# Tuning a minibinder against a DUF4365 domain

Target, a DUF4365 domain-containing protein from Hyphomonadaceae: MSDEHFQFSSFRENVLEHMITAECLQELWRQEVFNCEVLKADVDGAGFDIVMEANHVLRHIQLKASLLDGRTRQQKINLHLASKPSGCVVWMVVHPKTLDFDHFYWFGGAPGEPLPDISDAPVAKHSKANAEGFKAERPNLRILSRARFERVESVKELVNKLFGQNPTYMDAS

Starting design, a 67-residue minibinder: NKYKEEAKKYQKEIKEAQKEIEEVYDKNKDGDGSPDTKKEWIKLLQKLLQLYSGLIDVLLEFQKSKQ

Co-folded model of the target and the binder:
């Protein structure tokens, strides 16, 4: 992977982090949920990218992304997320030109519940072989296939997974 | 309410910035990916980041005003 490719990936990740934060806050506003807090992780390896609290539900969120026209079928999940309150993974599938969200893949428990058990997921390996010709394990990273995720079509649906549905809002269904 | 109007301003600027990003992406796809074209694309991503940061601030300030 070239230095330029890595640099673009870093900028894109930061933009997407802000985009999902803003989109969730706008949806919460539309649902008349006004008691929201957002904190960003300051350290690498924390197991989450952002913390959001809304409607008295706290979520430690690990963010993943892939391009709509890509072939990504799995994600590496930082296992430290399993020790965090109400941990979850939000996988953003985005349009390559505009970075708009197309859909999401969700992996998390009900609001207030910890991350579902991933102890049966394979341990990730380093991409580069060591001097002895084999790839060492990365014990903090687990490979979670897309099949383990629930497809989510909208920010509204995602917010409901994160923080629960507003009963008044559900009457329309 | 002043918060809704300010949020709409950011949303409009975000859509305009995304259109510029798409245009630079199309130029880059047709070109050789020169360092200047990549710098322009990075500048647009930085602008988009600043706009979303501003929108987040407005949305959070509104919540404080409801308290």
């Amino acid at each position: 992977m070239s230095d330029e490719h890595f640099q673009f990936s870093s900028f894109r990740e930061n933009v997407l982090e802000h985009m999902i934060t803003a989109e969730c806050l706008q949806e919460l506003w539309r649902q008349e949920v006004f008691n929201c807090e957002v904190l960003k992780a300051d350290v690498d390896g924390a197991g989450f990218d952002i913390v959001m609290e809304a409607n008295h539900v706290l979520r430690h969120i690990q963010l993943k992304a892939s391009l709509l026209d890509g072939r990504t079928r799995q994600q590496k999940i930082n296992l430290h997320l399993a020790s965090k309150p109400s941990g979850c993974v939000v996988w953003m599938v985005v349009h390559p030109k505009t970075l708009d969200f197309d859909h999401f893949y969700w992996f998390g428990g009900a609001p207030g519940e910890p991350l579902p058990d991933i102890s049966d997921a394979p341990v990730a390996k380093h991409s580069k072989a060591n001097a002895e010709g084999f790839k060492a394990e990365r014990p903090n990273l687990r490979i979670l296939s897309r099949a383990r995720f629930e497809r989510v079509e909208s920010v509204k649906e995602l917010v409901n997974k994160l923080f629960g549905q507003n009963p008044t809002y559900m009457d329309a269904s | 309410n002043k918060y809704k109007e300010e949020a709409k301003k950011y949303q409009k600027e975000i859509k305009e910035a995304q259109k510029e990003i798409e245009e630079v992406y199309d130029k880059n796809k047709d070109g050789d990916g020169s360092p200047d074209t990549k710098k322009e694309w990075i500048k647009l991503l930085q602008k988009l980041l600043q706009l979303y940061s501003g929108l987040i601030d407005v949305l959070l300030e509104f919540q404080k005003s409801k308290q």

The site is a largely nonpolar helical surface of the target, running from Glu4 to Trp29, flanked by the segments around Phe34 and Lys97. The binder lays its second helix along this surface, while its first helix adds mostly polar contacts with the target's Gln26, Lys97, Thr98 and Asp100.

All structures and binding outcomes here are predicted, and none has been measured. Each mutant is built on and compared with the working design, the best one so far. Substitutions always refer to the binder.

## Around the target's Leu25 and Gln26

L59I is predicted to bind better. In the second helix, isoleucine touches the same target residues as leucine: Leu25, Gln26 and Trp29. The binder's Ile56 now also reaches Leu25, so branching nearer the backbone may give a snugger local fit. That reading is tentative, because the binder also loses Leu55's contact with Ala22, Lys38's salt bridge to Glu4 and Gln18's hydrogen bond to the Thr98 backbone. L59I enters the working design.

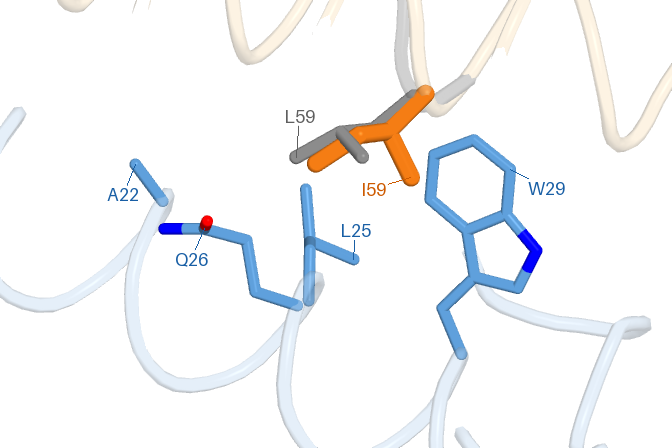
L59I beside the target's Ala22, Leu25, Gln26 and Trp29, with the old side chain gray, the new one orange and target residues blue. The close-ups each come from a single predicted structure, whose polar contacts are dashed; the discussion ignores those that don't recur across predictions.

Q11N ranks about the same. The shorter amide, in the first helix, still hydrogen-bonds to the target's Gln26, so either length appears to serve. Elsewhere the binder's Leu55 regains Ala22 while its Ile56 loses Leu25. Gln11 stays.

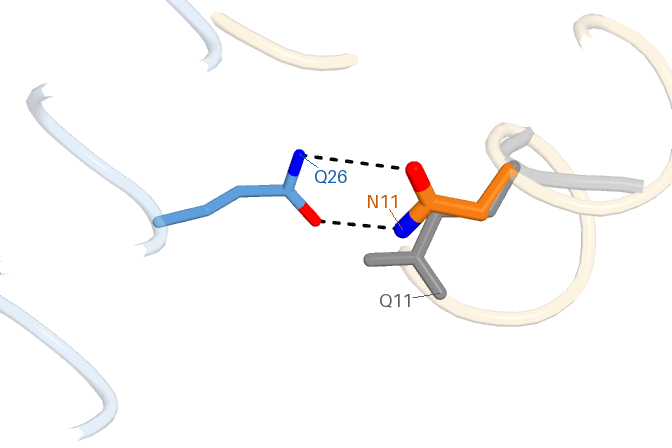
Q11N next to the target's Gln26.

D26W+I56D is predicted to bind far worse. The binder's Asp26 had formed a salt bridge with Lys97, and its Ile56 had rested against His18, Thr21, Ala22 and Leu25. The mutant yields no reliable bound arrangement, so new contacts cannot be read. Burying a carboxylate in place of isoleucine is probably costly, but swapping an ion pair for a bulky ring may hurt too. Neither is kept.

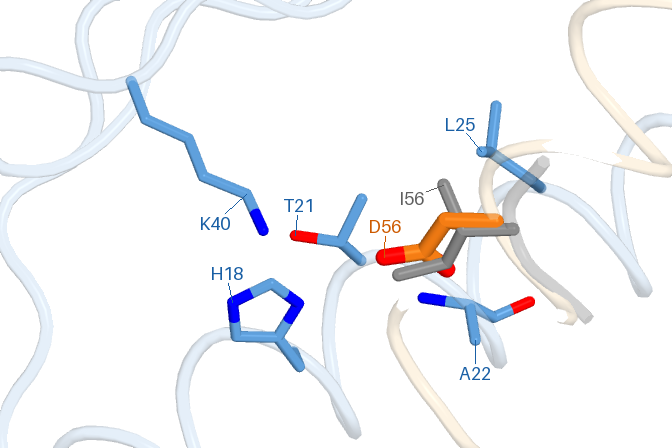
I56D with the target's His18, Thr21, Ala22, Leu25 and Lys40.

## Near the target's Phe8 and Asp100

With N28L+W41Y, computed binding goes up. The binder's Asn28, in the first helix, had no persistent target contact, and leucine there just grazes the target's Phe8. In the second helix, Tyr41 lies against Phe8 as tryptophan did. The binder's Gln18 also recovers its hydrogen bond to the Thr98 backbone. A smaller ring with a nonpolar neighbor may suit Phe8, though neither substitution can be credited alone. Both join L59I in the working design.

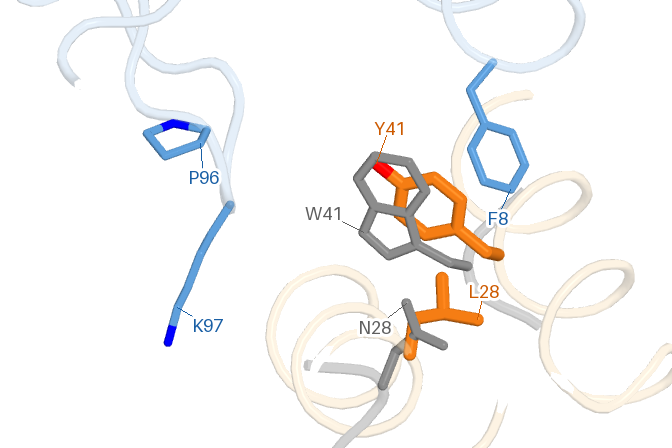
W41Y and N28L near the target's Phe8, Pro96 and Lys97.

Q18K+K29D leaves predicted binding essentially unchanged. The binder's Gln18 hydrogen-bonds to the target's Asp100 and Thr98 backbone, and lysine trades these bonds for a salt bridge to Asp100. Binder position 29 has no lasting target contact with either charge. The pair is set aside.

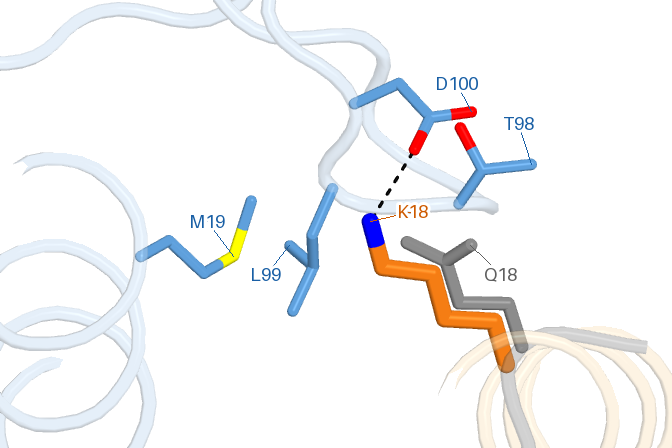
Q18K with the target's Met19, Thr98, Leu99 and Asp100.

K29D alone also ranks level with the working design. Neither lysine nor aspartate engages the target from this spot in the first helix, which probably explains why reversing the charge matters so little. Lys29 remains.

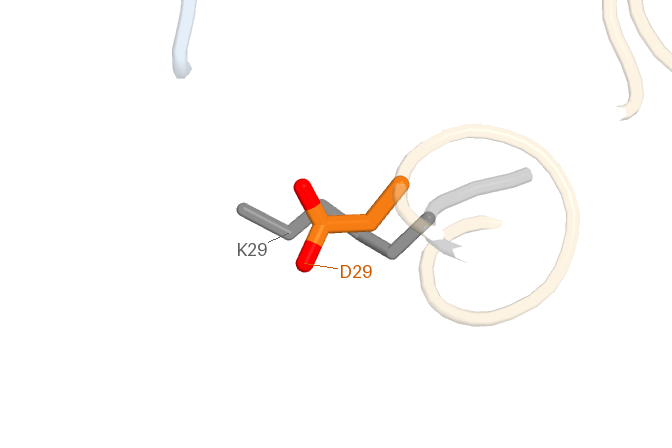
K29D, with no target residue close enough to draw.

## Along the target's helical surface and its flanks

K38R+Y52R ranks far worse. The binder's Lys38 had touched Glu4 and Phe8 and paired with Glu4's charge, while its Tyr52 had covered His18, Met19 and Ala22 in the middle of the site. The mutant cannot be placed on the target with confidence. The first substitution preserves a charge, whereas the second puts one on a largely nonpolar patch and is the more suspect on chemical grounds. Both are dropped.

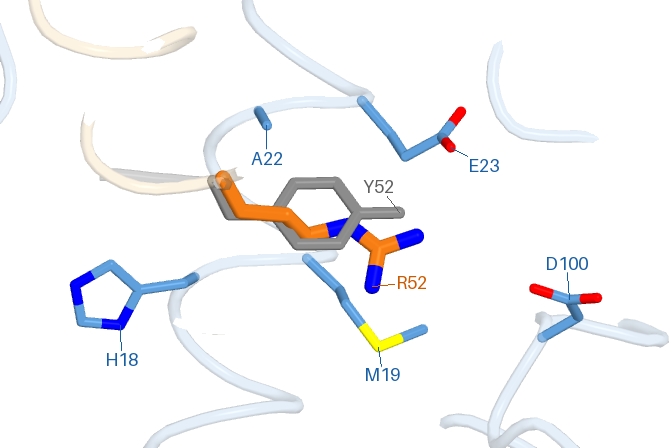
Y52R among the target's His18, Met19, Ala22, Glu23 and Asp100.

Q18K by itself is predicted to bind about as well as the working design. Again a salt bridge to the target's Asp100 replaces the hydrogen bonds to Asp100 and Thr98. The exchange looks even, perhaps because a charged group pays more to shed water. Gln18 is retained.

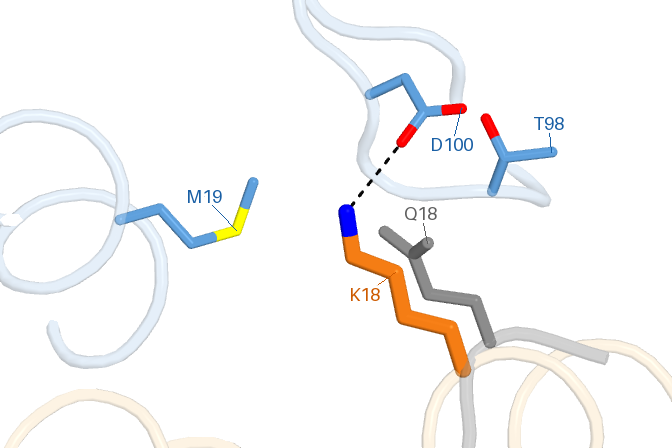
Q18K beside the target's Met19, Thr98 and Asp100.

For D26N+K66E, computed binding holds steady. The binder's Asn26 hydrogen-bonds to Lys97 where aspartate made a salt bridge. At the tip of the second helix, Glu66 gives up the contact that lysine made with the target's Phe34. Neither original interaction seems essential, although opposing effects could cancel. The working design stays as it is.

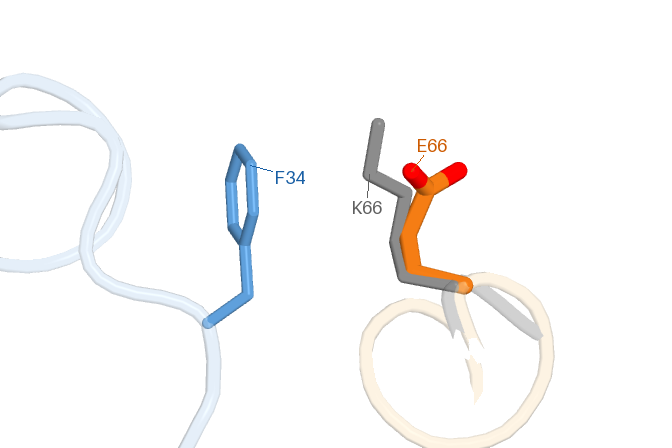
K66E near the target's Phe34.

K38R alone ranks about the same. Arginine keeps lysine's contacts with the target's Glu4 and Phe8, including the salt bridge, and adds a hydrogen bond to Gln7 without evident benefit. It is not adopted, but its harmlessness points to Y52R as the likely cause of the large drop in K38R+Y52R.

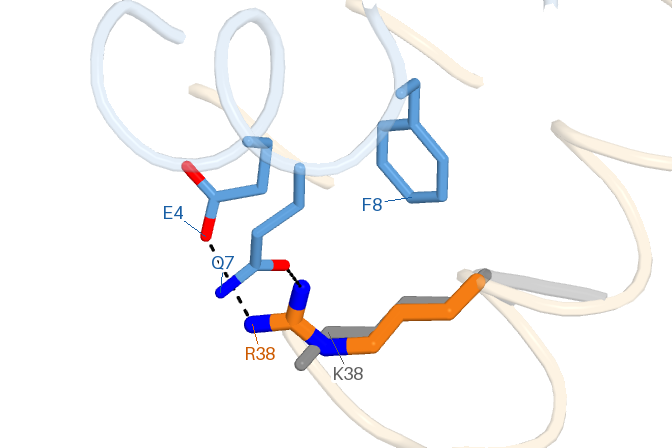
K38R with the target's Glu4, Gln7 and Phe8.

## Aromatic contacts at both ends of the site

Y3E+Y41E is predicted to bind worse. The binder's Tyr3, early in the first helix, had lain against Trp29, which glutamate only brushes. Its Tyr41 had lain against Phe8, and Glu41 instead forms a salt bridge with the target's Arg12. The new ion pair apparently cannot repay the lost aromatic packing, though the blame cannot be divided between the two positions. Both tyrosines stay.

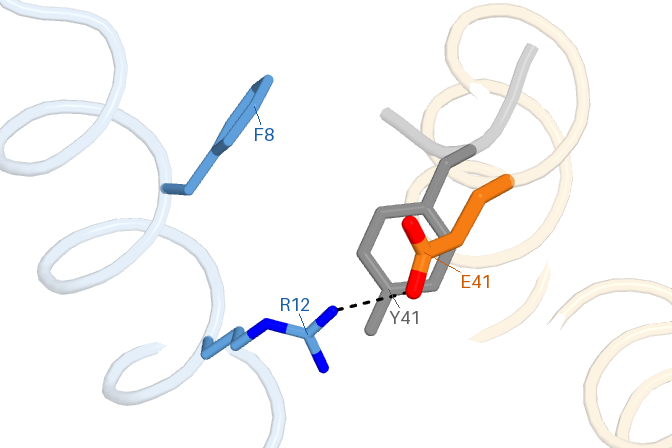
Y41E between the target's Phe8 and Arg12.

D26N+F62Y makes no clear difference to computed binding. The binder's Asn26 again hydrogen-bonds to Lys97 in place of the salt bridge. Tyr62, late in the second helix, meets the target's Trp29 and Phe34 just as phenylalanine did, suggesting room for a hydroxyl but little use for it. Neither is carried forward.

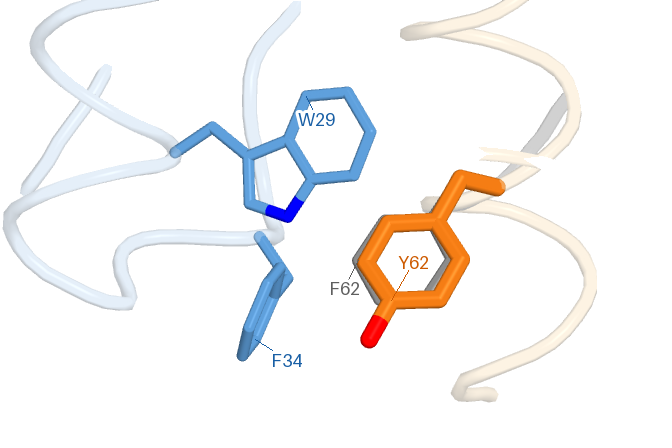
F62Y against the target's Trp29 and Phe34.

With Y25D+Q63K, computed binding goes down. The binder's Asp25 still touches Lys97, but lacks tyrosine's broad ring. Its Lys63 keeps glutamine's packing and backbone hydrogen bond with Cys36, yet loses Phe34.

The first helix's contacts also shift: Glu22 and Asp26 lose the target's Lys97, and Gln18 loses its bond to Thr98. New contacts from the binder's Ile21 to Thr98 and from its Tyr41 to the Lys97 backbone seem not to compensate. Either substitution could be responsible, and both are discarded.

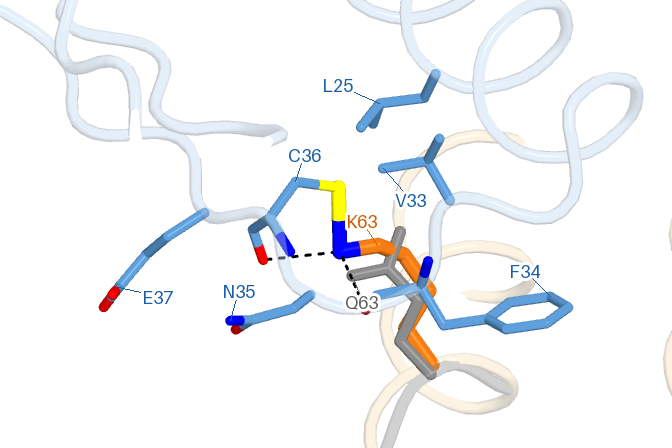
Q63K with the target's Leu25, Val33, Phe34, Asn35, Cys36 and Glu37.

A7L ranks on a par with the working design. From the first helix, alanine already touches the target's Trp29, and leucine reaches no additional residue. The extra bulk seems to be accommodated without reward, so Ala7 stays.

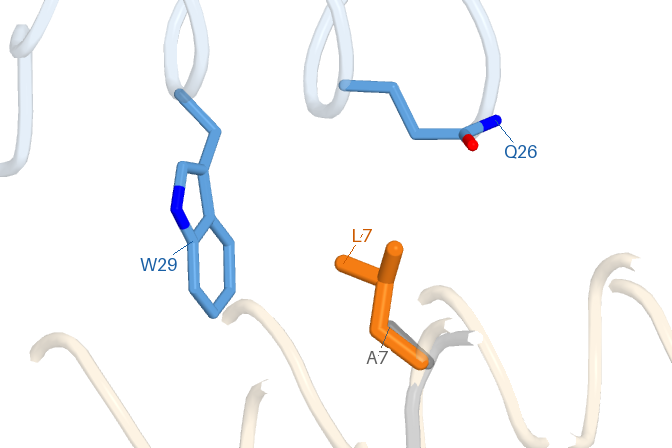
A7L beside the target's Gln26 and Trp29.

## Around the target's Val15

L48I is predicted to bind about equally well. The binder's Leu48, midway along the second helix, sits against the target's Val15, while isoleucine makes only glancing contact. Close packing from this position appears to contribute little. Leucine is kept.

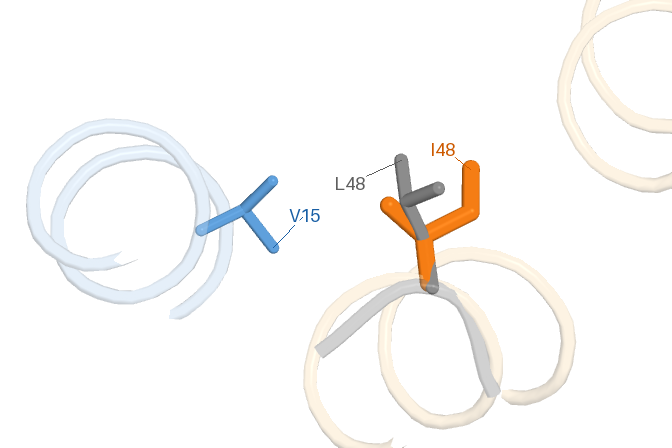
L48I next to the target's Val15.

L49M leaves the ranking much as it was. Methionine covers the target's Asn14, Val15 and His18 as leucine does, and a flexible chain of similar size plausibly does the same job. The working design keeps Leu49.

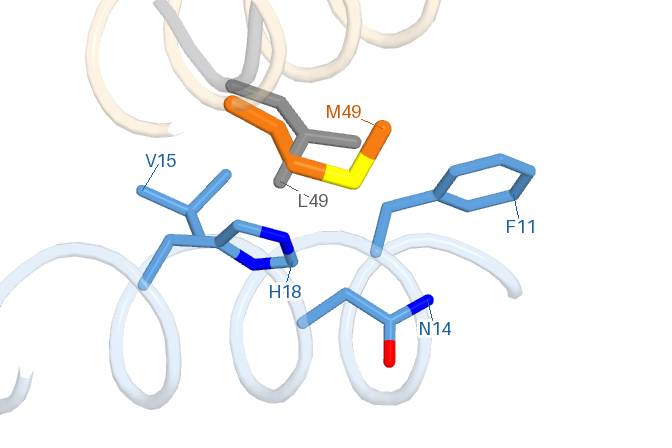
L49M with the target's Phe11, Asn14, Val15 and His18.

Under L48F, computed binding is about unchanged. The ring retains leucine's contact with the target's Val15 and extends to Met19 and Leu99. The contacts do not explain why this wider reach brings no gain, but with L48I it suggests a position tolerant of different nonpolar shapes. The substitution is not taken up.

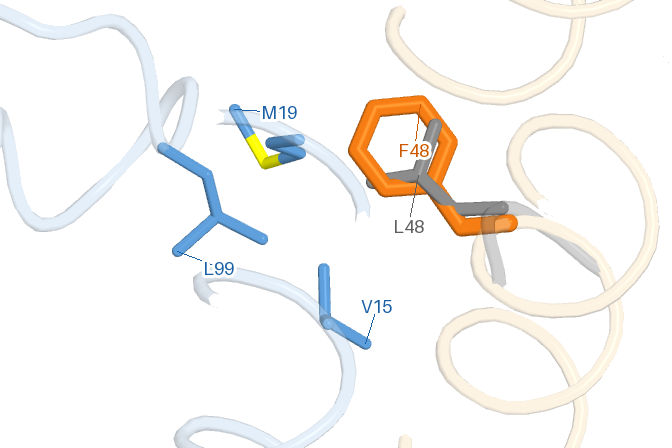
L48F among the target's Val15, Met19 and Leu99.

## The whole interface

The best design carries N28L+W41Y+L59I. It is predicted to bind far better than the starting design, and its interface is modelled with confidence.

Final sequence: NKYKEEAKKYQKEIKEAQKEIEEVYDKLKDGDGSPDTKKEYIKLLQKLLQLYSGLIDVILEFQKSKQ

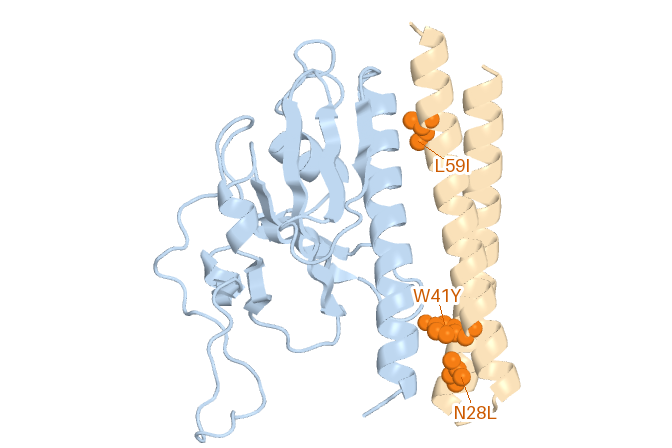
The final complex, with the target pale blue, the binder pale orange and the side chains that differ from the start as orange spheres.

The predictions favor a binder that covers the target's helical surface with nonpolar and aromatic side chains. At the center, the binder's Tyr52 and Ile56 span the target's His18 to Leu25, and its Ile59 is preferred to leucine against Leu25, Gln26 and Trp29. At one end, binder Tyr41 and Leu28 are favored as a pair near the target's Phe8. At the other, binder Tyr3 and a phenylalanine or tyrosine at position 62 meet the target's Trp29, with position 62 also covering Phe34. Binder positions 7, 48 and 49 accept the nonpolar alternatives tried.

The polar contacts allow more choice. The binder can offer either amide at position 11 to Gln26, glutamine or lysine at 18 to Asp100, aspartate or asparagine at 26 to Lys97, and lysine or arginine at 38 to Glu4. None of these exchanges raises predicted binding, and an added contact is no guarantee of a gain.

Above all, the predictions argue against putting charge in place of the binder's packing residues. The case is clearest for Tyr52. For Ile56, Tyr3, Tyr41, Tyr25 and Gln63 it rests on paired substitutions, so keeping them is the cautious choice.